# Fitting a minibinder to a BPL/LPL catalytic domain

The surface this binder covers combines aromatic side chains on loops with a strand rich in arginine. It belongs to a BPL/LPL catalytic domain-containing protein from Endomicrobiia.

Target sequence: MLRWIDDVPRSAAMNMALDEMLFNEYKSNPVLRTYYWDNAYTTIGYFQKVKDTDGSGLVRRFTGGLTVNHHNDISYSVIISSGFFNVYNQQEIYRNIHLAIQKALQMLGISSIILDKKTGNTSTSSICAQTFCKNDLILNGKKIAGSCLRRRGSKLIVQGSIYIYLNDTAKKVFSVNFAKKTAEFLKTEIKVSSFDNNDIRQAQNIAGEKYSNLQWNNKF

Starting binder, a helical design of 87 residues: NKLSPEEMFEEIGKIIKKLVKNAKKDLKDYDQKELKKDYAEINKHYVKLEKKGGHKERLEDVEFASSSLAQKLGVNAEKDPEKEKKK

Structure prediction before any mutation:
């Protein structure tokens, strides 16, 4: 059973804390959380240096990657067993998630493209939006999905965002179809779920220790 | 013979810097014998530091950096069927 949580808009600190809480508590059933932002926020990657960013009030993710600006994007986390995909092939993970996004967008009449091969040059590009890689999701010449992966032992998490404007009705349709397509590639059924008060309390503790704490957010 | 916690983190850091440098070479195949030795040494220090307690945040940095590099360098990955045929 894929545990699907279609969450409400929240602060960046709470969104990152909830993803970490779900990852820490993961046992065997895959999890999809789709979520949104109650304001404009900026998140940065785990090892990203603060001096290499252009803002203050940043929230550091516990996954890697670069700076992401959030407001109207649809964000998600997928938590699964590390053995589900070959760990050599992160591209298989990204491809399946990006295929699920593509199919959900197609059901809204929005046609996007998944790249078949790398079109970038070197391994280091400071501007990720203009360098396209294999399995990137493209709409109107722009990359519209980005994600970061972290593995810990037998489990992994993908944190990602979909940079597309959808009105509230279209967001709901998208999120349902994204969850259905995710369950399809995981070969399981959906169990709709929500957070209880204990979950929220645990996430608030994590946020206080990390994602609302300058020691964590500015640690690099 | 007996390293302090700080000395153990220094040894781990030296190995991680080496692994980062090797990962930047972007090779098809990395020397798995050398990598196995390097990861055994990281793990040796990691376990000792974990038992001592009081190092949770630095150990998280080590775990995330080393696991990310292991994925890029092909350490402890599921065996590739094509490579298994060569054995």
């Amino acid at each position: 059973m894929l545990r699907w949580i279609d969450d409400v808009p929240r602060s960046a600190a709470m969104n990152m804390a909830l993803d970490e809480m779900l990852f820490n508590e993961y046992k065997s059933n895959p999890v999809l959380r789709t979520y949104y932002w109650d304001n404009a926020y900026t998140t940065i990657g785990y090892f990203q240096k603060v001096k290499d960013t252009d803002g203050s009030g940043l929230v550091r993710r516990f996954t890697g990657g670069l700076t992401v600006n959030h407001h109207n994007d649809i964000s998600y986390s997928v938590i699964i067993s590390s053995g589900f995909f070959n760990v050599y092939n992160q591209q298989e993970i990204y491809r399946n998630i990006h295929l699920a996004i593509q199919k959900a967008l197609q059901m809204l009449g929005i046609s996007s493209i998944i790249l078949d091969k790398k079109t970038g040059n070197t391994s280091t590009s400071s501007i990720c939006a203009q360098t396209f890689c294999k399995n990137d999701l493209i709409l109107n010449g722009k990359k519209i999905a980005g994600s970061c992966l972290r593995r810990r032992g037998s489990k992994l998490i993908v944190q990602g965002s979909i940079y597309i404007y959808l009105n509230d009705t279209a967001k709901k349709v998208f999120s349902v179809n994204f969850a259905k397509k995710t369950a399809e590639f995981l070969k399981t059924e959906i169990k709709v779920s929500s957070f209880d008060n204990n979950d929220i309390r645990q996430a608030q503790n994590i946020a206080g220790e990390k994602y609302s704490n300058l020691q964590w957010n500015n640690k690099f | 013979n007996k390293l302090s916690p700080e000395e153990m983190f220094e040894e781990i850091g030296k190995i991680i810097k080496k692994l980062v440098k090797n990962a930047k070479k972007d090779l098809k195949d990395y020397d798995q014998k050398e990598l196995k030795k390097d990861y055994a040494e990281i793990n040796k220090h990691y376990v000792k530091l974990e038992k001592k307690g009081g190092h949770k945040e630095r150990l998280e940095d080590v775990e995330f950096a080393s696991s990310s590099l292991a994925q890029k360098l092909g350490v402890n990955a599921e065996k590739d069927p094509e490579k298994e045929k060569k054995k």

All structures and binding effects here are computed, and none has been measured.

At the start, the binder makes contact through helix 3. Its Phe64 lies against target Tyr46, Phe47, Thr63, Gly64 and Arg150, and its Ala65 against target Phe47. Binder Glu60 and Asp61 form salt bridges with target Arg150 and Lys219 respectively, while binder Gln71 hydrogen-bonds to target Gln90.

Each candidate is made from the parent, meaning the best design so far, and compared with it. Target residues are always marked as such, and all others are the binder's.

## Candidate 1

Q: Is the Glu57Thr variant worse at binding than the parent?

A: No, they are predicted to be comparable. Glu57, in helix 3, has no lasting contact with the target, and threonine only grazes target Lys219. Although the pose shifts, little seems to depend on this side chain. The starting design remains the parent.

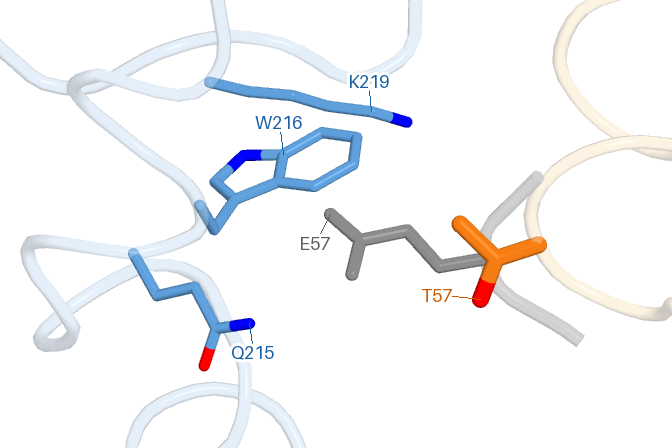
Glu57Thr, with the old side chain in gray, the new one in orange, and target Gln215, Trp216 and Lys219 in blue. Each close-up shows one of several predicted models, with close polar atoms joined by dashes; some don't hold up in repeat predictions, and the text doesn't count them.

## Candidate 2

Q: In which direction does Pro81Tyr shift affinity for the target?

A: Upward, and the predicted rise is large. Neither residue makes steady target contact from this helix 4 position. The binder settles differently, however, bringing Ile16 and Leu19 of helix 1 onto target Phe47, and Ile16 onto target Phe220 as well. Proline restricts the backbone and cannot donate a helical hydrogen bond, so removing it may act indirectly through the binder's shape. This candidate becomes the parent.

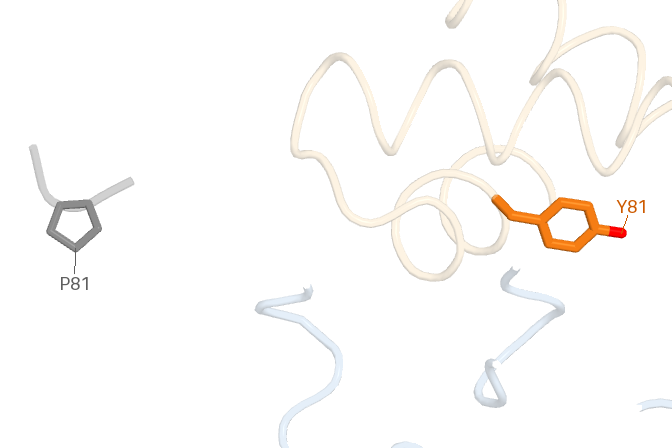
Pro81Tyr, with the old binder laid onto the new pose and no target residue near enough to draw.

## Candidate 3

Q: Would the Glu60Arg variant outcompete the parent for the target?

A: No, it is expected to lose by a wide margin. Glu60 forms salt bridges with target Arg150 and Lys210, despite lying near the negative target Glu20. Arginine gives up those bridges and puts a positive charge beside target Arg152. Binder Glu63 also loses its bridge to target Arg150. This mostly positive patch appears to call for an acidic partner, and Glu60 stays.

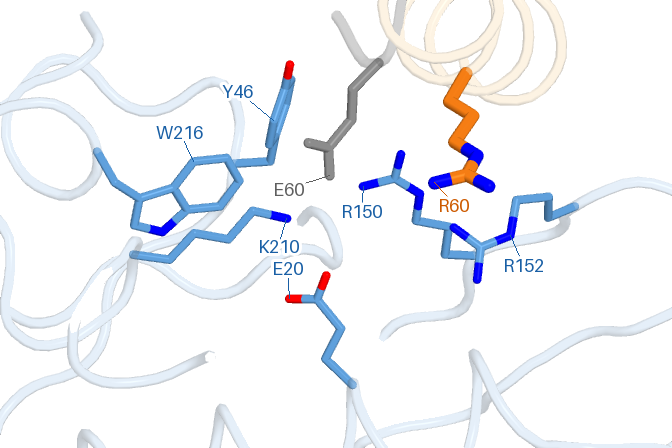
Glu60Arg among target Glu20, Arg150, Arg152 and Lys210.

## Candidate 4

Q: Does binding rise after Gln71Tyr?

A: No, predicted binding falls. In the parent, Gln71 of helix 3 only brushes target Gln90 and Leu149. Tyrosine rests against target Gln90, and binder Glu63 gains a salt bridge with target Arg152. These added contacts do not explain the decline. The parent is kept.

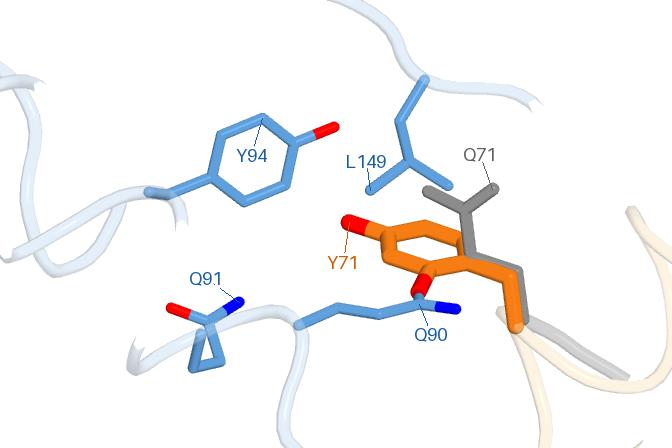
Gln71Tyr beside target Gln90, Gln91, Tyr94 and Leu149.

## Candidate 5

Q: What is the verdict on Ala65Leu: tighter, looser or the same binding?

A: Much looser, by prediction. Leucine meets target Phe47 just as alanine does, but the pose moves. Ile16 and Leu19 come off that ring, and Val20 leaves target Lys49. The larger side chain on helix 3 probably acts as a wedge that keeps helix 1 from seating. It is not carried forward.

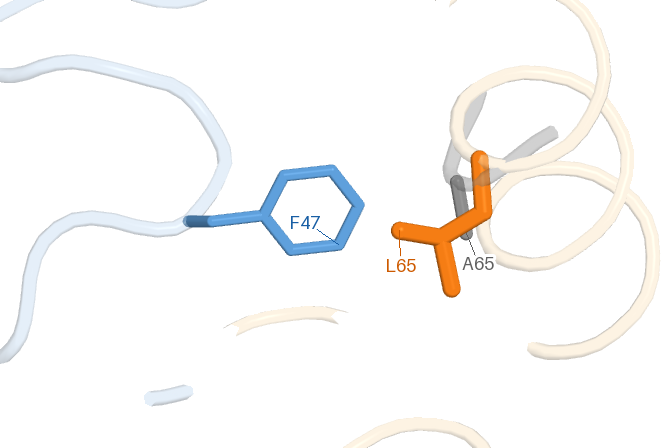
Ala65Leu next to target Phe47.

## Candidate 6

Q: With Val20Lys + Asp29Tyr in the binder, would the complex be more or less stable?

A: Far less stable, as modelled. Val20 in helix 1 nestles against target Phe47, Lys49 and Phe220. Lysine keeps the aromatic contacts but loses target Lys49, and Ile16 slips off target Phe220. Loop position 29 has no steady contact before or after. A positive charge plausibly suits a greasy patch bordered by lysine poorly, though the two replacements cannot be judged separately. Neither is kept.

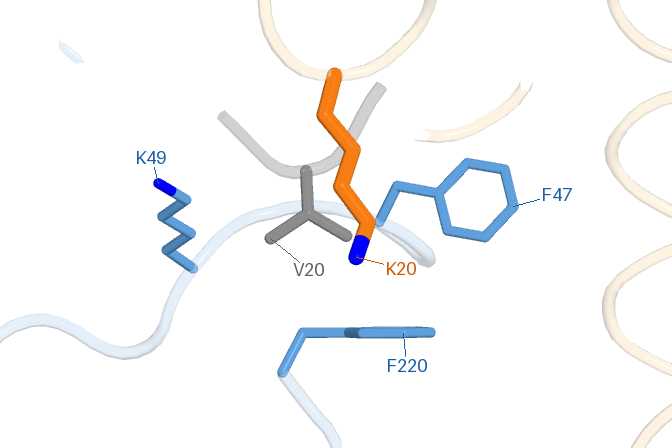
Val20Lys with target Phe47, Lys49 and Phe220.

## Candidate 7

Q: Does the Ala23Met variant bind worse than the parent?

A: Yes, its computed binding is worse. Ala23 in helix 1 lightly touches target Phe47, Gln48 and Leu66. Methionine makes fuller contact, with target Gly65 and Leu66, but the pose changes and Ile16, Leu19 and Val20 lose their hold on target Phe220, Phe47 and Lys49 respectively. The local gain seems to come at the expense of the rest of the helix, and Ala23 stays.

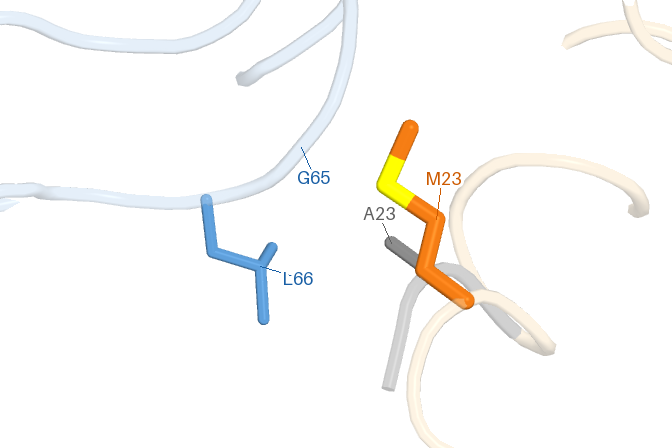
Ala23Met near target Gly65 and Leu66, with the old binder laid onto the new pose.

## Candidate 8

Q: Which way does Ala65Thr move affinity?

A: Downward, according to the prediction. Although threonine is larger than alanine, it only skims target Phe47. Ala23 gains contact with that ring, but Ile16 loses it, and the backbone of Asp61 loses a hydrogen bond to target Tyr46. A branched, polar side chain may fit awkwardly so close to the ring. The parent is unchanged.

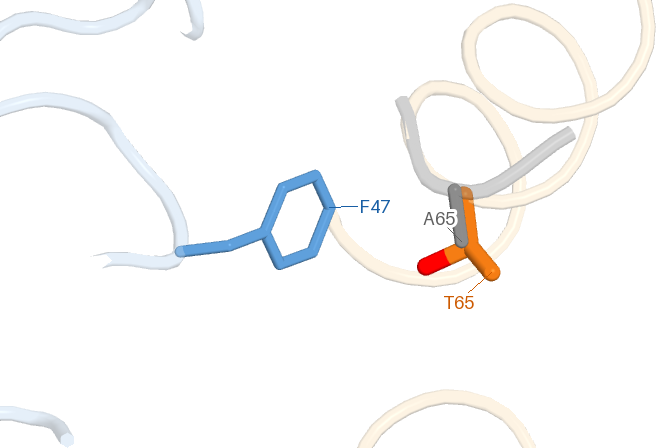
Ala65Thr beside target Phe47.

## Candidate 9

Q: Would the Lys79Ala variant beat the parent in competition for the target?

A: Plausibly not, as they are predicted to be evenly matched. Neither side chain holds a target contact from this spot in helix 4. Neighbouring Glu78 comes away from target Ser154 at no evident cost. The lysine looks dispensable, but alanine offers no clear advantage and is not adopted.

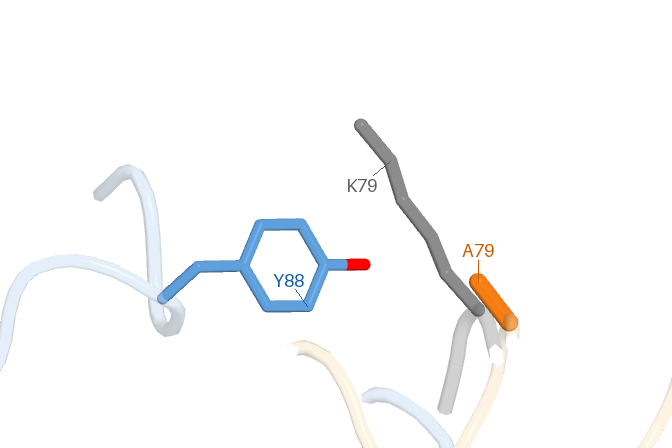
Lys79Ala with target Tyr88.

## Candidate 10

Q: Does Asp61Tyr increase binding?

A: No, modelled binding falls steeply. From helix 3, Asp61 lies against target Tyr46, hydrogen-bonds to it through both side chain and backbone, and pairs with the charge of target Lys219. Tyrosine retains only the packing, in an altered pose. New contacts at Ala23 and Glu63 do not make up the difference, which suggests that the small acid's polar interactions matter. Asp61 is retained.

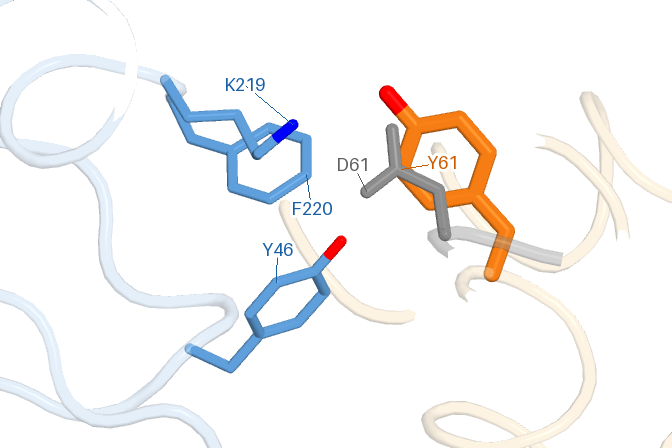
Asp61Tyr with target Tyr46, Lys219 and Phe220.

## Candidate 11

Q: Is binding tighter, looser or the same with Ala23Tyr + Ala65Ile?

A: The prediction is much looser. Tyr23 spreads over target Phe47, Gln48, Gly65 and Leu66 and hydrogen-bonds to the backbone of target Gly65, while Ile65 stays on target Phe47. However, Ile16 loses that ring, and Glu60 trades its bridge with target Arg150 for one with target Arg152. Crowding would fit the earlier enlargements at each position, although the share of each replacement is unknown. Both are dropped.

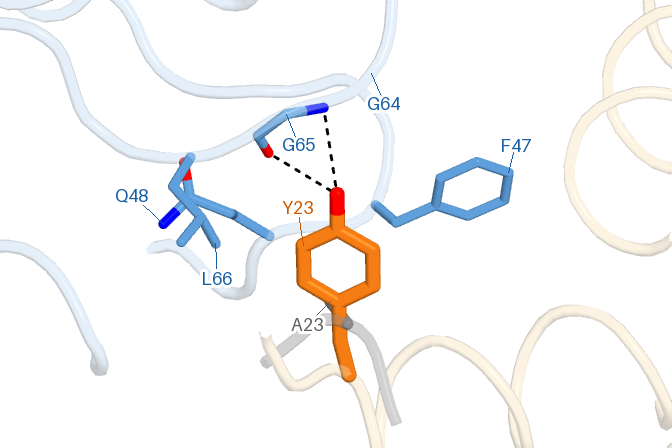
Ala23Tyr with target Phe47, Gln48, Gly64, Gly65 and Leu66.

## Candidate 12

Q: Would Lys21Ala + Ser68Arg make the complex more or less stable?

A: Its computed stability is about the same. In helix 1, alanine gives up a glancing contact with target Lys49. In helix 3, arginine exchanges serine's faint contact with target Phe47 for a faint one with target Gly65. Elsewhere, Ala23 settles on target Phe47 and Gln48, and Asp26 on target Leu66, while Asp61 loses its backbone hydrogen bond. The effects may be small or may cancel, and the parent stands.

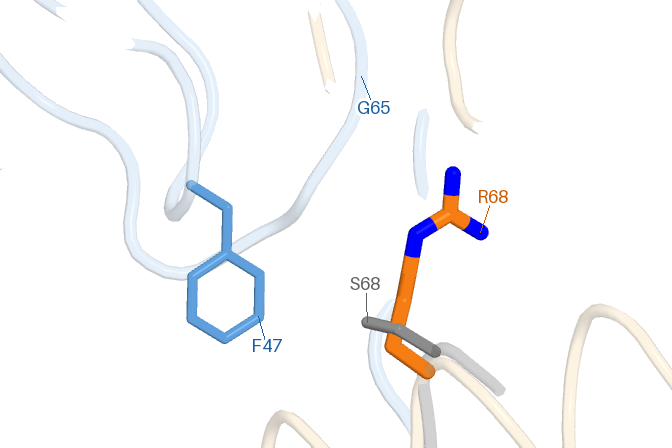
Ser68Arg near target Phe47 and Gly65.

## Candidate 13

Q: Is the Ala65Gly variant a worse binder than the parent?

A: No, it is predicted to be better. Glycine hardly reaches target Phe47, but Ala23 now lies against target Phe47 and Gln48, and Asp26 against target Leu66. Removing the methyl group may give the target's ring more room, consistent with the poor showing of larger residues here. Candidate 12 gains the same contacts without improving, so they are unlikely to be the whole explanation. Ala65Gly joins Pro81Tyr in the parent.

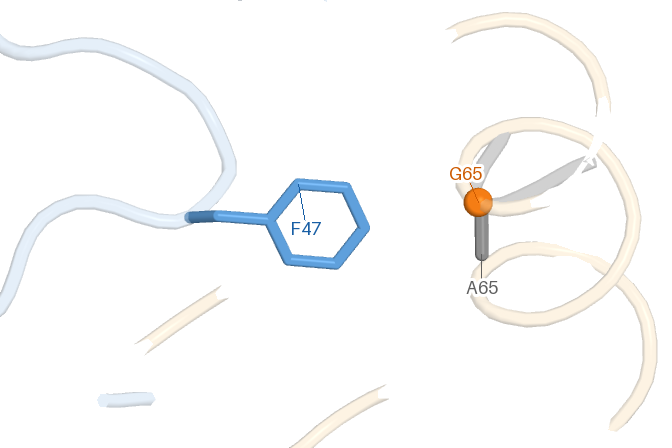
Ala65Gly alongside target Phe47.

## Candidate 14

Q: In which direction does Gly74Asp move affinity?

A: Sharply downward, in the prediction. Gly74 lies in the loop between helices 3 and 4 and has no steady target contact. The variant cannot be placed reliably on the target, so its contacts offer no explanation. The loop may need a backbone turn that glycine adopts more easily. Gly74 is kept.

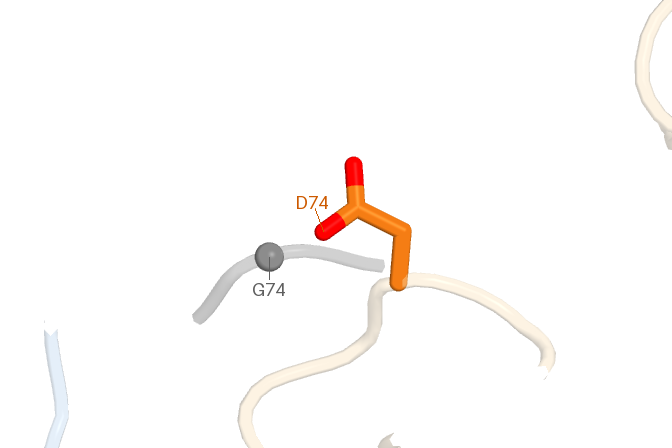
Gly74Asp, with the variant laid onto the earlier design's pose and no target residue close enough to show.

## Candidate 15

Q: Would the Asp61Val + Phe64Leu variant outcompete the parent?

A: No, it is predicted to fall far behind. Leu64 reaches the same target residues as phenylalanine. Val61 touches target Phe47 but forfeits the hydrogen bond to target Tyr46 and the salt bridge to target Lys219. The pose shifts, and Ile16 and Val20 leave target Phe220. Given Candidate 10, losing the aspartate is the likelier cause, though this pair does not isolate it. Neither replacement is kept.

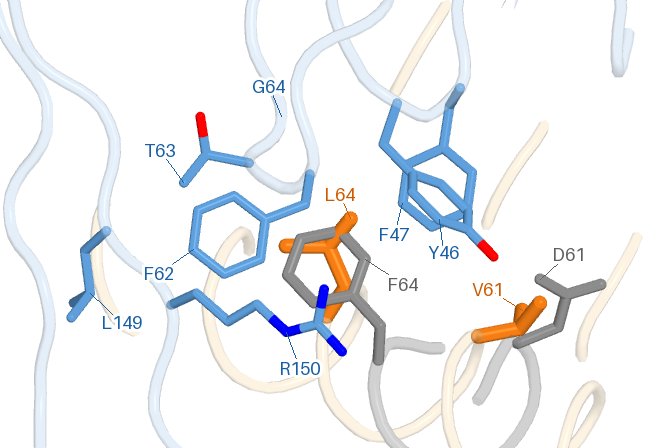
Asp61Val + Phe64Leu with target residues including Tyr46, Phe47, Thr63 and Arg150.

## Candidate 16

Q: Does binding rise after Val20Leu?

A: No, it is expected to fall a long way. Valine touches target Phe47, Lys49 and Phe220, whereas leucine keeps only the first. Along helix 1, Ile16 loses target Phe220, and Leu19 and Ala23 lose target Phe47. Since both side chains are hydrophobic, the site appears to select for valine's compact shape. The parent keeps Val20.

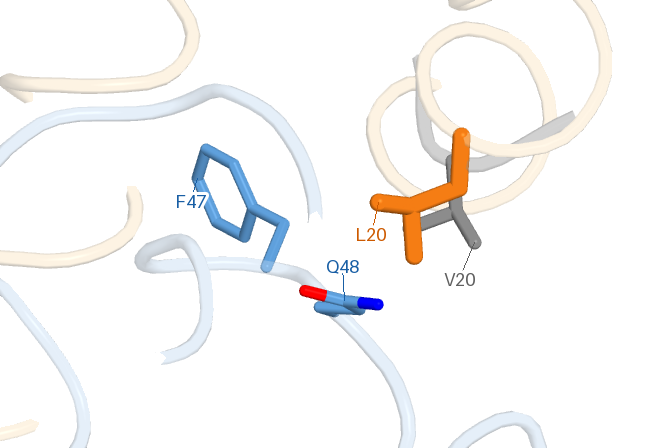
Val20Leu near target Phe47 and Gln48, with the old binder laid onto the new pose.

## Candidate 17

Q: What is the verdict on Phe64Val + Gln71Glu: tighter, looser or the same?

A: Tighter, as modelled. Val64 still meets target Tyr46, Phe47 and Arg150 but no longer reaches target Thr63 or Gly64. Position 71 moves from target Leu149 to target Tyr94, where glutamate both packs and forms a hydrogen bond, a natural role for a carboxylate near a tyrosine hydroxyl.

The binder's own Tyr46 gains a hydrogen bond to the backbone of target Gly153, and Glu63 settles against target Arg150 and Arg152, while Asn76 and Glu78 let go of target Tyr88. Reduced bulk, the new polar pairing or both could account for the gain. The two replacements are carried forward together.

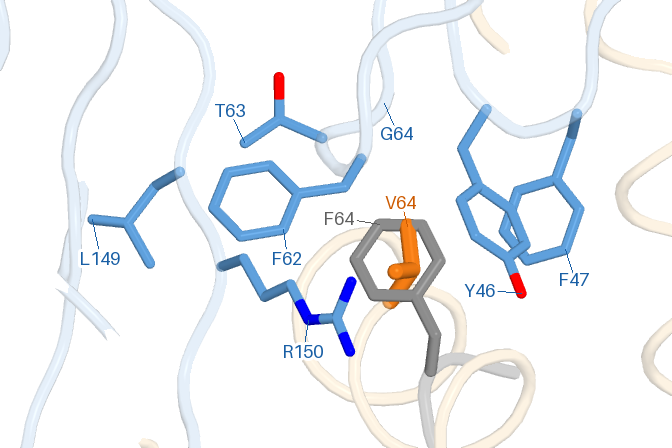
Phe64Val with target residues including Tyr46, Phe47, Thr63, Gly64 and Arg150.

## The resulting design

The best design overall is Candidate 17, which carries Phe64Val + Ala65Gly + Gln71Glu + Pro81Tyr. It is predicted to bind far better than the start, and its interface is modelled with confidence.

Final sequence: NKLSPEEMFEEIGKIIKKLVKNAKKDLKDYDQKELKKDYAEINKHYVKLEKKGGHKERLEDVEVGSSSLAEKLGVNAEKDYEKEKKK

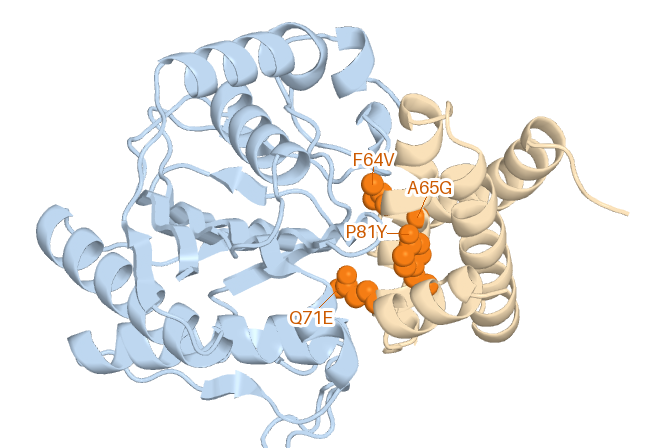
The whole final complex, with the target in pale blue, the binder in pale orange and the side chains that differ from the start as orange spheres.

## What this target wants from a binder

Around target Phe47 and Phe220, the predictions favor a close hydrophobic fit from binder Ile16, Leu19, Val20 and Ala23. Compact residues do best: valine at 20, alanine at 23 and glycine at 65. Every candidate that enlarges one of these positions fares worse, even when the new side chain adds contacts of its own.

At the positive patch, they favor acids on helix 3. Glu60 pairs with target Arg150 and Lys210, Asp61 with target Lys219 and Tyr46, and Glu63, which is never varied, with target Arg150 and Arg152. On the same helix, hydrophobic Val64 and acidic Glu71 are supported as a pair.

Beyond helix 3, they favor glycine at 74 and tyrosine over proline at 81, possibly for reasons of backbone shape. Both reach the interface in the final design, where the backbone of Gly74 hydrogen-bonds to target Asn89 and Tyr81 rests on target Arg151 and Gly153.

The predictions therefore argue against crowding target Phe47, giving up the acids at binder positions 60 and 61, or assuming that a residue without target contacts is free to change.